# Reading a minibinder's interface with a Pseudomonas DNA methylase

The target is a DNA methylase from Pseudomonas, possibly just one domain of it. The site spans its last helix, the chain end beyond it, and neighbouring strands and helices.

Target sequence: MPPKHRPLPAWHKQRARELRTTATDAEVRLWYCLRSGRLGGLKFRRQHPLPPYILDFYCEAAKLAVELDGSQHGGEDDAARTLDLEREGIMVLRFWNDQALKETEAVLQEIYRVASERIALLTL

Starting minibinder, 68 residues: MPSLRMYETDYSLNIKKAEKNIKKYKKTSKKDSKKKKENFIKILILKILLVRYKTYAIEYKIQKKLNQ

Modelled complex:
């Protein structure tokens, strides 16, 4: 008879729920700051479709995707995604979910700096 | 300052575009002296961006190796 699977301990299940909640909170926090041109007039879209991908946040003027860690796993999958987006001329900027929650202002400053540099590059 | 490990792109496309634009403006500056002054500022900005992108690309490669 094959051995029965042991269920994960209760603290592991609670840890998984906490990680999922943190990812949701991080996305909501960052969108609140990016929506409606709140970050220096930059126009971001949330959950922007670019099949086969959906980009967490996308600024067309900068050709910049901003993505939170928790939806990109595995180095090879991230590399293939990045190459596909680069083929479309899209730069990807990634942050940890904890950074978006704990260092929100610094994350916003970096997004603004990178987007502004890209806009200058693309329009010169 | 946000962590540099969070940059997943190698900046190669930004570098290529900056280099291409610098070449473009140098060529038009040779052909039209009036544009030489205008293009000097554009070339300076592009050179600053180019240095930044090359620095980011090096930092990204170093950070990626440290995290292996």

The binder meets this site with an N-terminal loop and two helices. All structures and changes in binding here are computed, and none has been measured. Each round mutates the template, meaning the best design so far, and is judged against it.

## Round 1

Q: Binder loop residue M6 rests against target F95 and Q99, while N14, in helix 1, hydrogen-bonds to target R118 and touches L121. What does M6->Q + N14->L do?

A: The variant is less likely to bind, by the model, and has no reliable placement. Losing either a greasy contact or a hydrogen bond could be responsible.

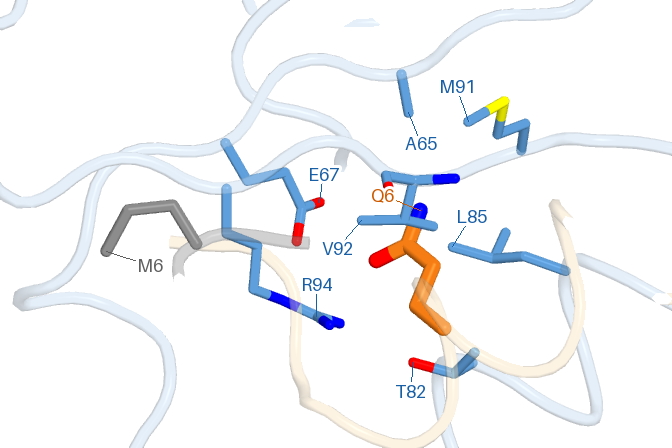
M6->Q overlaid on the earlier pose near target M91, V92 and R94, with the old side chain gray, the new one orange and target residues blue. Only one of the repeated predictions is pictured each time, with dashes for its possible hydrogen bonds; only those that persist from model to model count as bonds in the text.

## Round 2

Q: Binder loop residue Y7 lies against target L93, E110 and V114 and hydrogen-bonds to R113. N21, in helix 1, hydrogen-bonds to the backbone of target L124. How does Y7->N + N21->L fare?

A: The model finds binding less likely and settles on no arrangement. Asparagine lacks the ring's surface and leucine's side chain cannot hydrogen-bond, so either may be at fault.

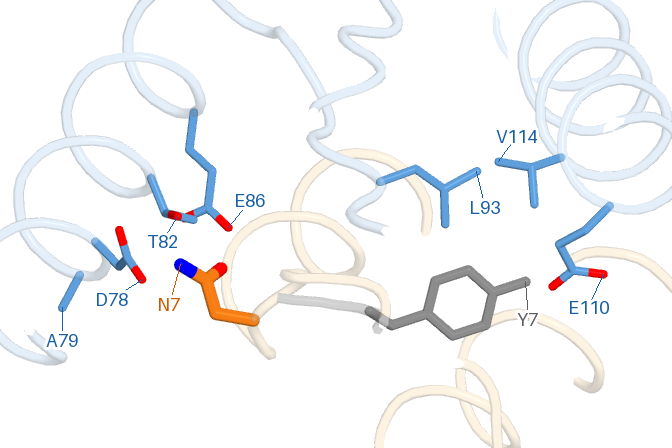
Y7->N overlaid on the earlier pose near target L93, E110 and V114.

## Round 3

Q: Binder N21 bonds only to the backbone of L124, the target's last residue. What about N21->K?

A: By the model, this design is far more likely to bind, and it becomes the template. K21 hydrogen-bonds to the backbone of target L121, L122 and L124 and lies along L124, although binder Y11 leaves target M91. A helix's C-terminal end exposes carbonyl oxygens and a partial negative charge, which lysine's amine probably caps.

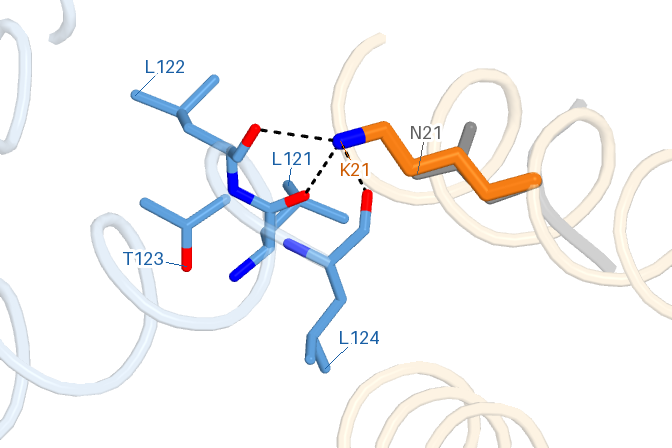
N21->K beside target L121, L122, T123 and L124.

## Round 4

Q: Binder K21 now bonds to the backbone at the target's helix end. Where does K21->R lead?

A: Binding becomes far less likely in the model, with no dependable pose. Charge alone is evidently insufficient: arginine's broad, flat tip may not fit where a compact amine does.

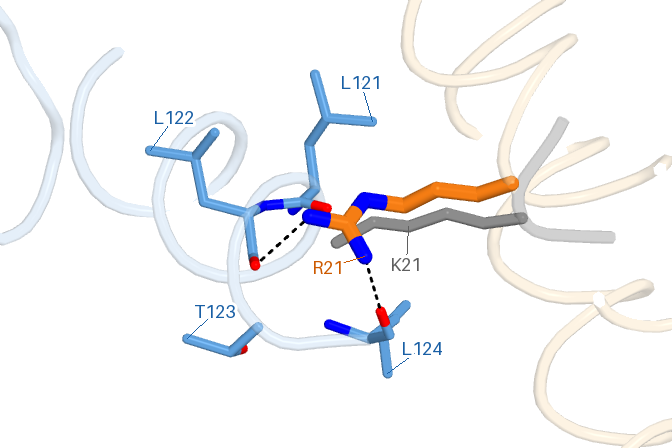
K21->R beside target L121 through L124.

## Round 5

Q: Binder K21 also leans on target L124. What happens with K21->V?

A: The predicted chance of binding falls sharply, and the binder's position is uncertain. Valine is hydrophobic, but presumably too short, and it has no amine to offer the carbonyls.

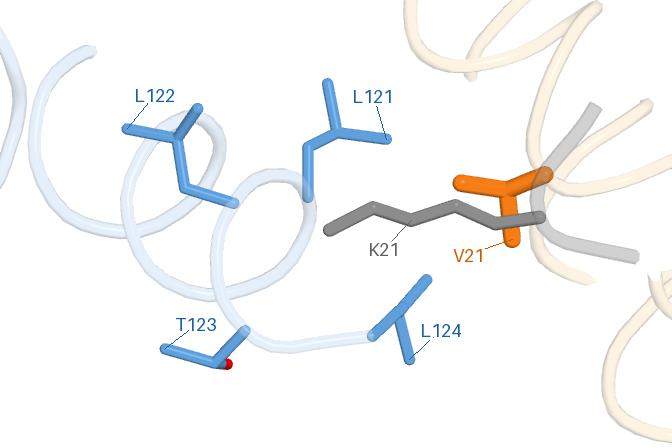
K21->V beside target L121 through L124.

## Round 6

Q: Binder L46, in helix 2, nestles against target L124. What does L46->Y bring?

A: The model makes this variant much less likely to bind and cannot place it securely. The larger ring may crowd the target's chain end or the binder's own helices.

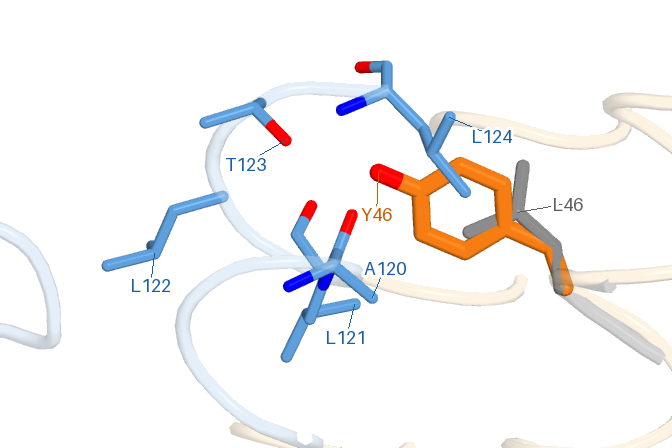
L46->Y overlaid on the earlier pose near target A120 through L124.

## Round 7

Q: Binder N14 hydrogen-bonds to target R118 and touches L121. What follows from N14->A?

A: Binding is far less likely, by the model, and no trustworthy pose emerges. Alanine cannot accept a side-chain hydrogen bond, suggesting that the link to R118 matters.

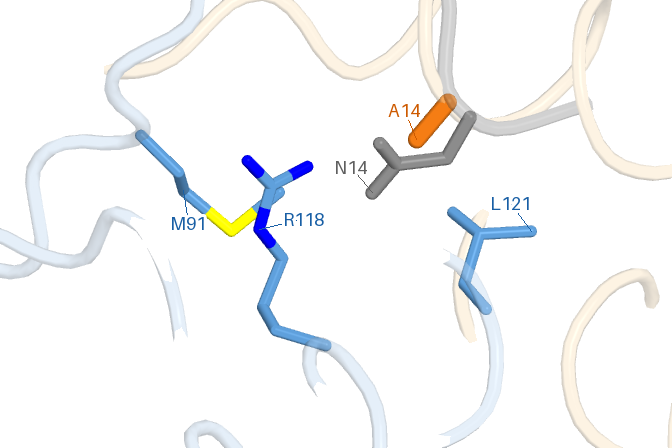
N14->A near target M91, R118 and L121.

## Round 8

Q: With binder N14 still meeting target R118 and L121, how does N14->W compare?

A: The model rates it far less likely to bind. W14 spreads over target G89, M91, R118 and L121, but the hydrogen bond is gone, and binder K17 and K21 both lose hold of target L122. The added surface apparently comes at the cost of polar pairing and the neighbours' fit.

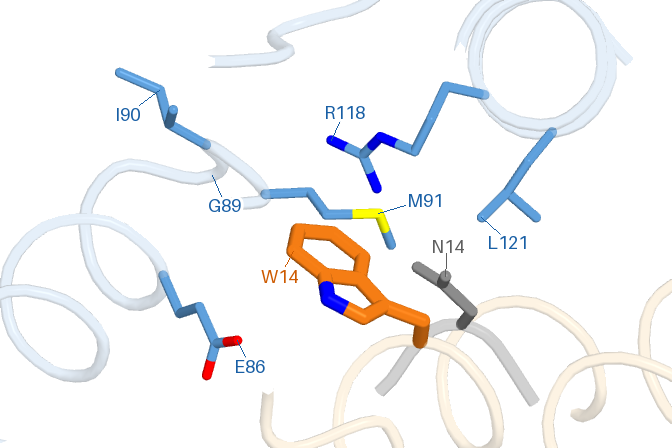
N14->W among target G89, M91, R118 and L121.

## Round 9

Q: Binder K21 bonds to the target's helix end, and L49, in helix 2, sits against target E117, A120 and L121. What comes of K21->R + L49->K?

A: This pair is much less likely to bind, by the model, and lacks a convincing pose. K21->R already did that alone, so we learn only that K49 does not rescue it.

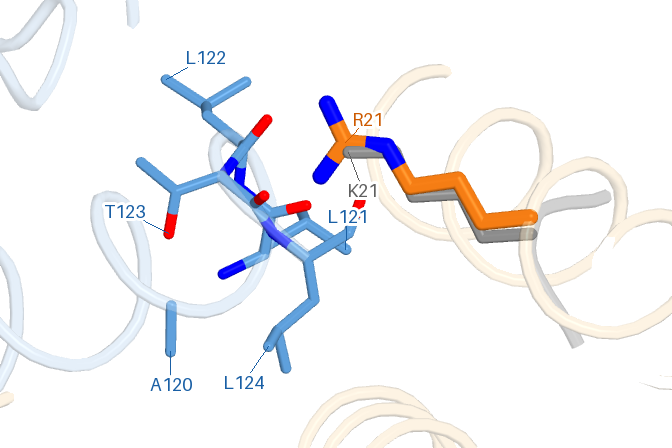
K21->R overlaid on the earlier pose near target A120 through L124.

## Round 10

Q: Binder N14 hydrogen-bonds to target R118, and both it and Y53, in helix 2, touch target L121. What does N14->D + Y53->F do?

A: The model judges binding far more likely, and both mutations enter the template. D14 forms a salt bridge with R118, both new residues keep touching L121, and binder Y11 regains target M91. Aspartate adds a complementary charge in asparagine's shape, while phenylalanine suits a leucine neighbour. Either or both could supply the gain.

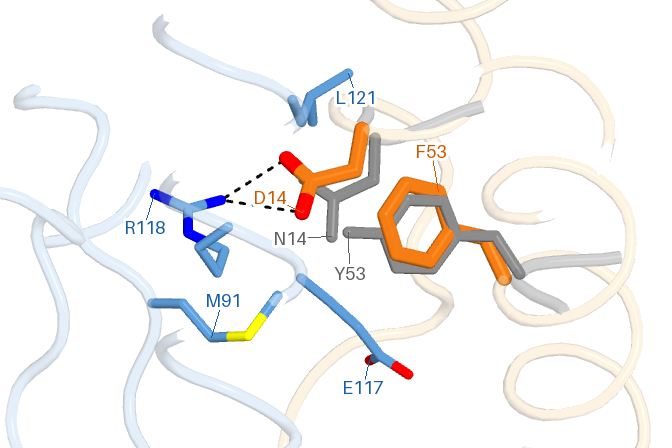
N14->D + Y53->F near target M91, E117, R118 and L121.

## Round 11

Q: In the binder's loop, S3 grazes target Q99, and T9 grazes target E86 and M91. How does S3->L + T9->E fare?

A: It is about as likely to bind, by the model, so the template stays. L3 makes a backbone hydrogen bond to Q99, and E9 meets M91 but sits near the like-charged E86. These effects may cancel, or each may be small.

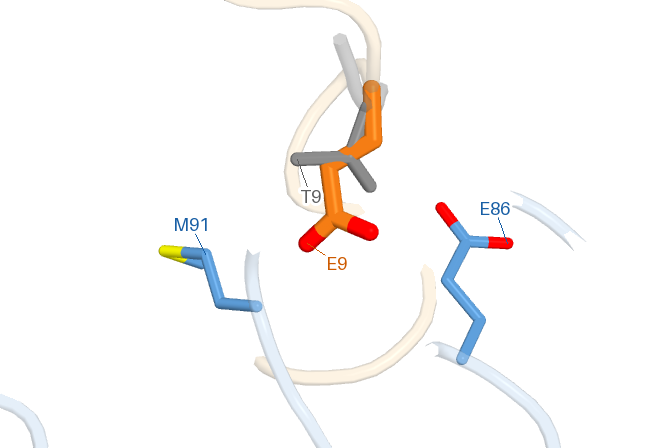
T9->E beside target E86 and M91.

## Round 12

Q: Binder T9 brushes target E86 and M91, while D14 pairs with target R118 and touches L121. What about T9->V + D14->L?

A: The modelled likelihood of binding drops steeply, and the pose is unresolved. Removing the salt bridge is the likelier cause, given earlier results at position 14, though valine's share is unknown.

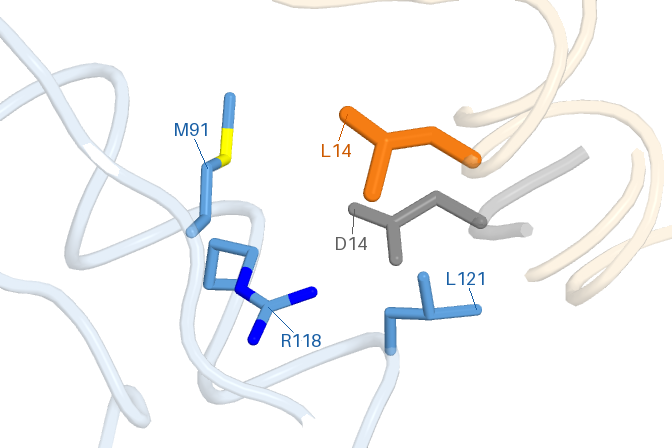
D14->L near target M91, R118 and L121.

## Round 13

Q: Binder loop residue Y11 rests on target M91. What does Y11->F change?

A: The variant is less likely to bind, by the model. F11 still touches M91, but binder M6 loses contact with target W96. The hydroxyl may help position the loop, though the contacts do not show how.

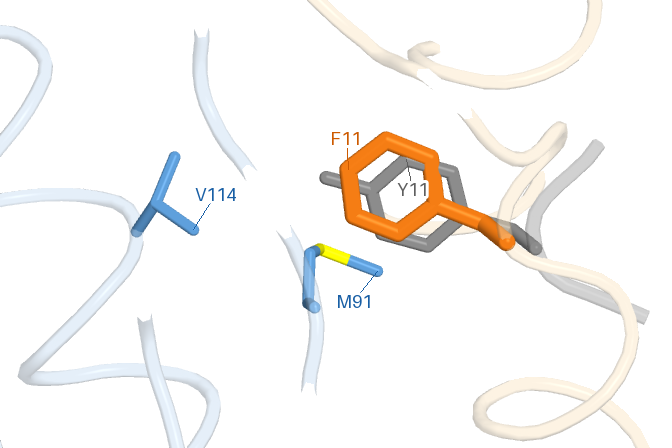
Y11->F near target M91 and V114.

## Round 14

Q: Binder L49 covers target E117, A120 and L121. How does L49->I compare?

A: By the model, binding is far less likely. I49 retains only A120, although binder R52 gains contact with target E117. Isoleucine branches closer to the backbone and probably cannot fill the same space.

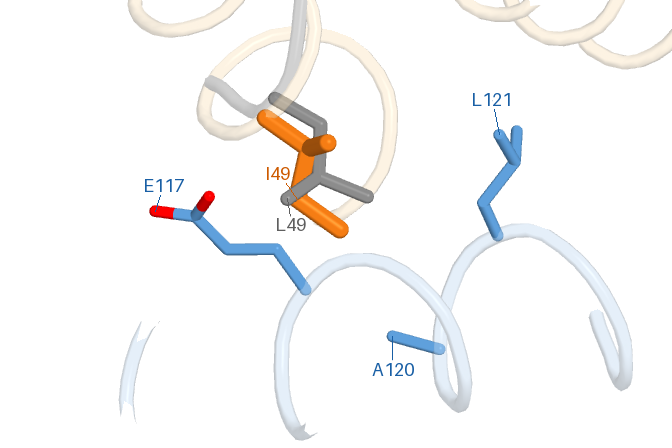
L49->I beside target E117, A120 and L121.

## Round 15

Q: Binder S3 skims target Q99, and L13, in helix 1, touches target E86. What results from S3->R + L13->I?

A: The model sees essentially no change in the chance of binding, and neither mutation is kept. R3 lies against target W96, and I13 maintains the E86 contact. These positions seem more accommodating than 49.

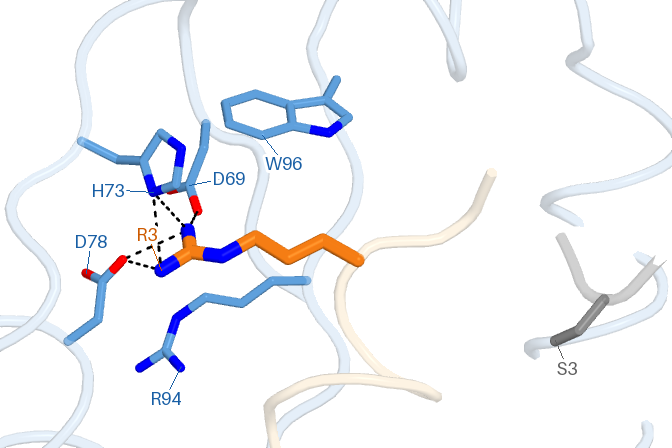
S3->R near target D69, R94 and W96, with the old binder overlaid on the new pose.

## Round 16

Q: Binder M1, at the loop's tip, just reaches target E103, while D14 pairs with target R118 and touches L121. What does M1->L + D14->T do?

A: It leaves the design much less likely to bind, by the model. L1 has no lasting contact, and T14 still touches L121 and hydrogen-bonds to R118. Threonine's missing charge and different shape are plausible causes, though the mutations were not separated.

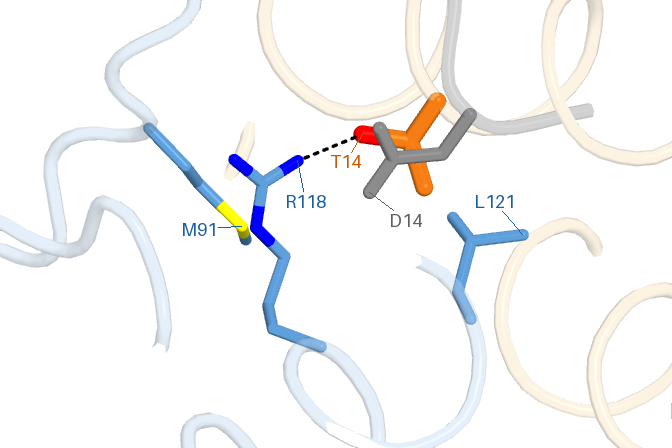
D14->T near target M91, R118 and L121.

## Round 17

Q: Binder A57, in helix 2, has no persistent contact with the target. What happens with A57->H?

A: This design is more likely to bind, by the model, and becomes the template. H57 has no persistent contact either, but binder R5 now meets target R94. The effect may be indirect, and the contacts do not explain it.

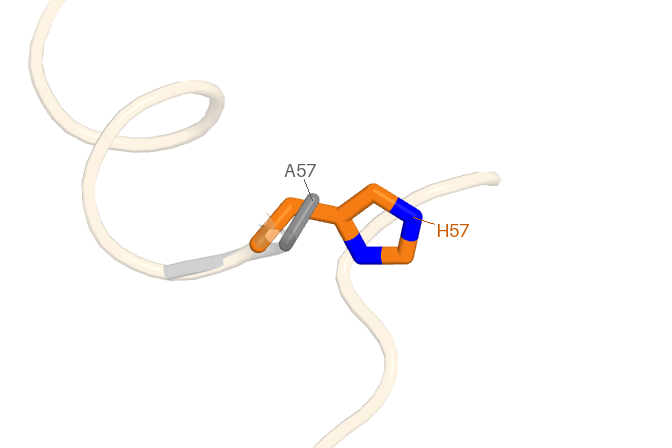
A57->H, with no target residue close enough to draw.

## Round 18

Q: In the binder's loop, P2 grazes target E103 and L4 rests on target F95. How does P2->K + L4->I fare?

A: Binding is about equally likely in the model, so the template stands. K2 makes no regular contact. I4 keeps F95, adds target A106 and E110, and forms a backbone hydrogen bond to Q99, while binder R5 loses target R94. The loop seems to trade one set of contacts for another.

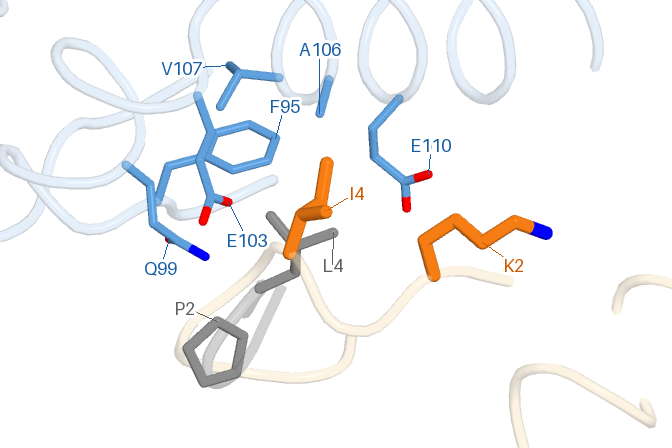
P2->K + L4->I near target F95, Q99, E103, A106 and E110.

## Round 19

Q: Binder L4 lies against target F95, and Y11 against target M91. What comes of L4->V + Y11->K?

A: The model finds this variant far less likely to bind. V4 only brushes target Q99, and binder R5 also loses F95. K11 still touches M91, and binder E8 gains a salt bridge with target R94. Less coverage of F95 or the missing tyrosine could account for the decline.

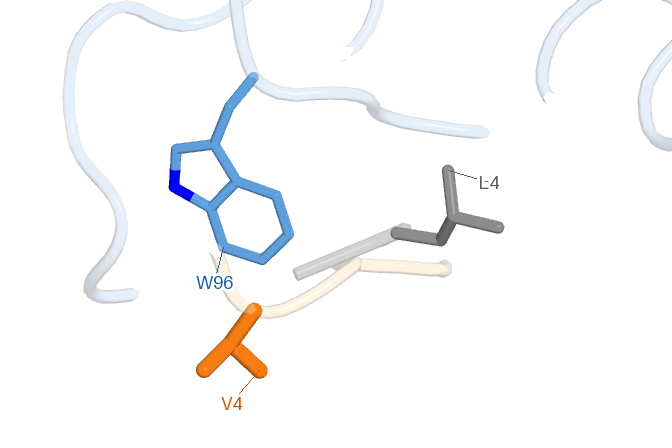
L4->V near target W96, with the old binder overlaid on the new pose.

## What this target wants from a binder

The best design is the template from round 17, carrying N14->D + N21->K + Y53->F + A57->H. By the model, it is far more likely to bind than the start, and its interface is predicted with confidence.

Final sequence: MPSLRMYETDYSLDIKKAEKKIKKYKKTSKKDSKKKKENFIKILILKILLVRFKTYHIEYKIQKKLNQ

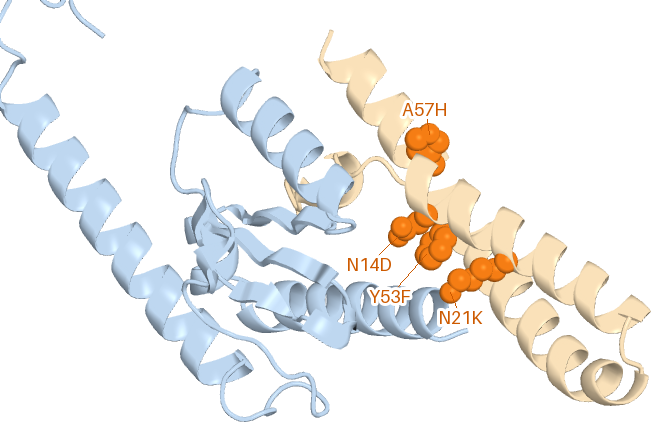
The final complex, with the target pale blue, the binder pale orange and side chains that differ from the start as orange spheres.

The predictions favor precise polar partners along the target's last helix. Binder position 21 does best with lysine against the exposed backbone at the helix end. Position 14 appears to want a small acidic side chain facing target R118, although aspartate arrived together with F53.

Around these, they favor well-fitted hydrophobic side chains: binder L46 against target L124, L49 across A120 and L121, and F53 on L121. Binder K17, Y25 and I45 also meet the target's terminal leucines, while R52 pairs with target E117 and Y56 hydrogen-bonds to R113 and E117, but none of these was varied.

In the binder's loop, the preferred design keeps Y11 on target M91, L4 on F95, and R5 paired with D69 beside R94, F95 and W96. Positions 2, 3 and 9 seem to allow some change, as does 13 in helix 1. Histidine is favored over alanine at 57 for unclear reasons.

The predictions argue against arginine or valine at binder position 21, nonpolar residues at 14, tyrosine at 46, isoleucine at 49 and phenylalanine at 11. They reward matching shape and charge more consistently than added contact.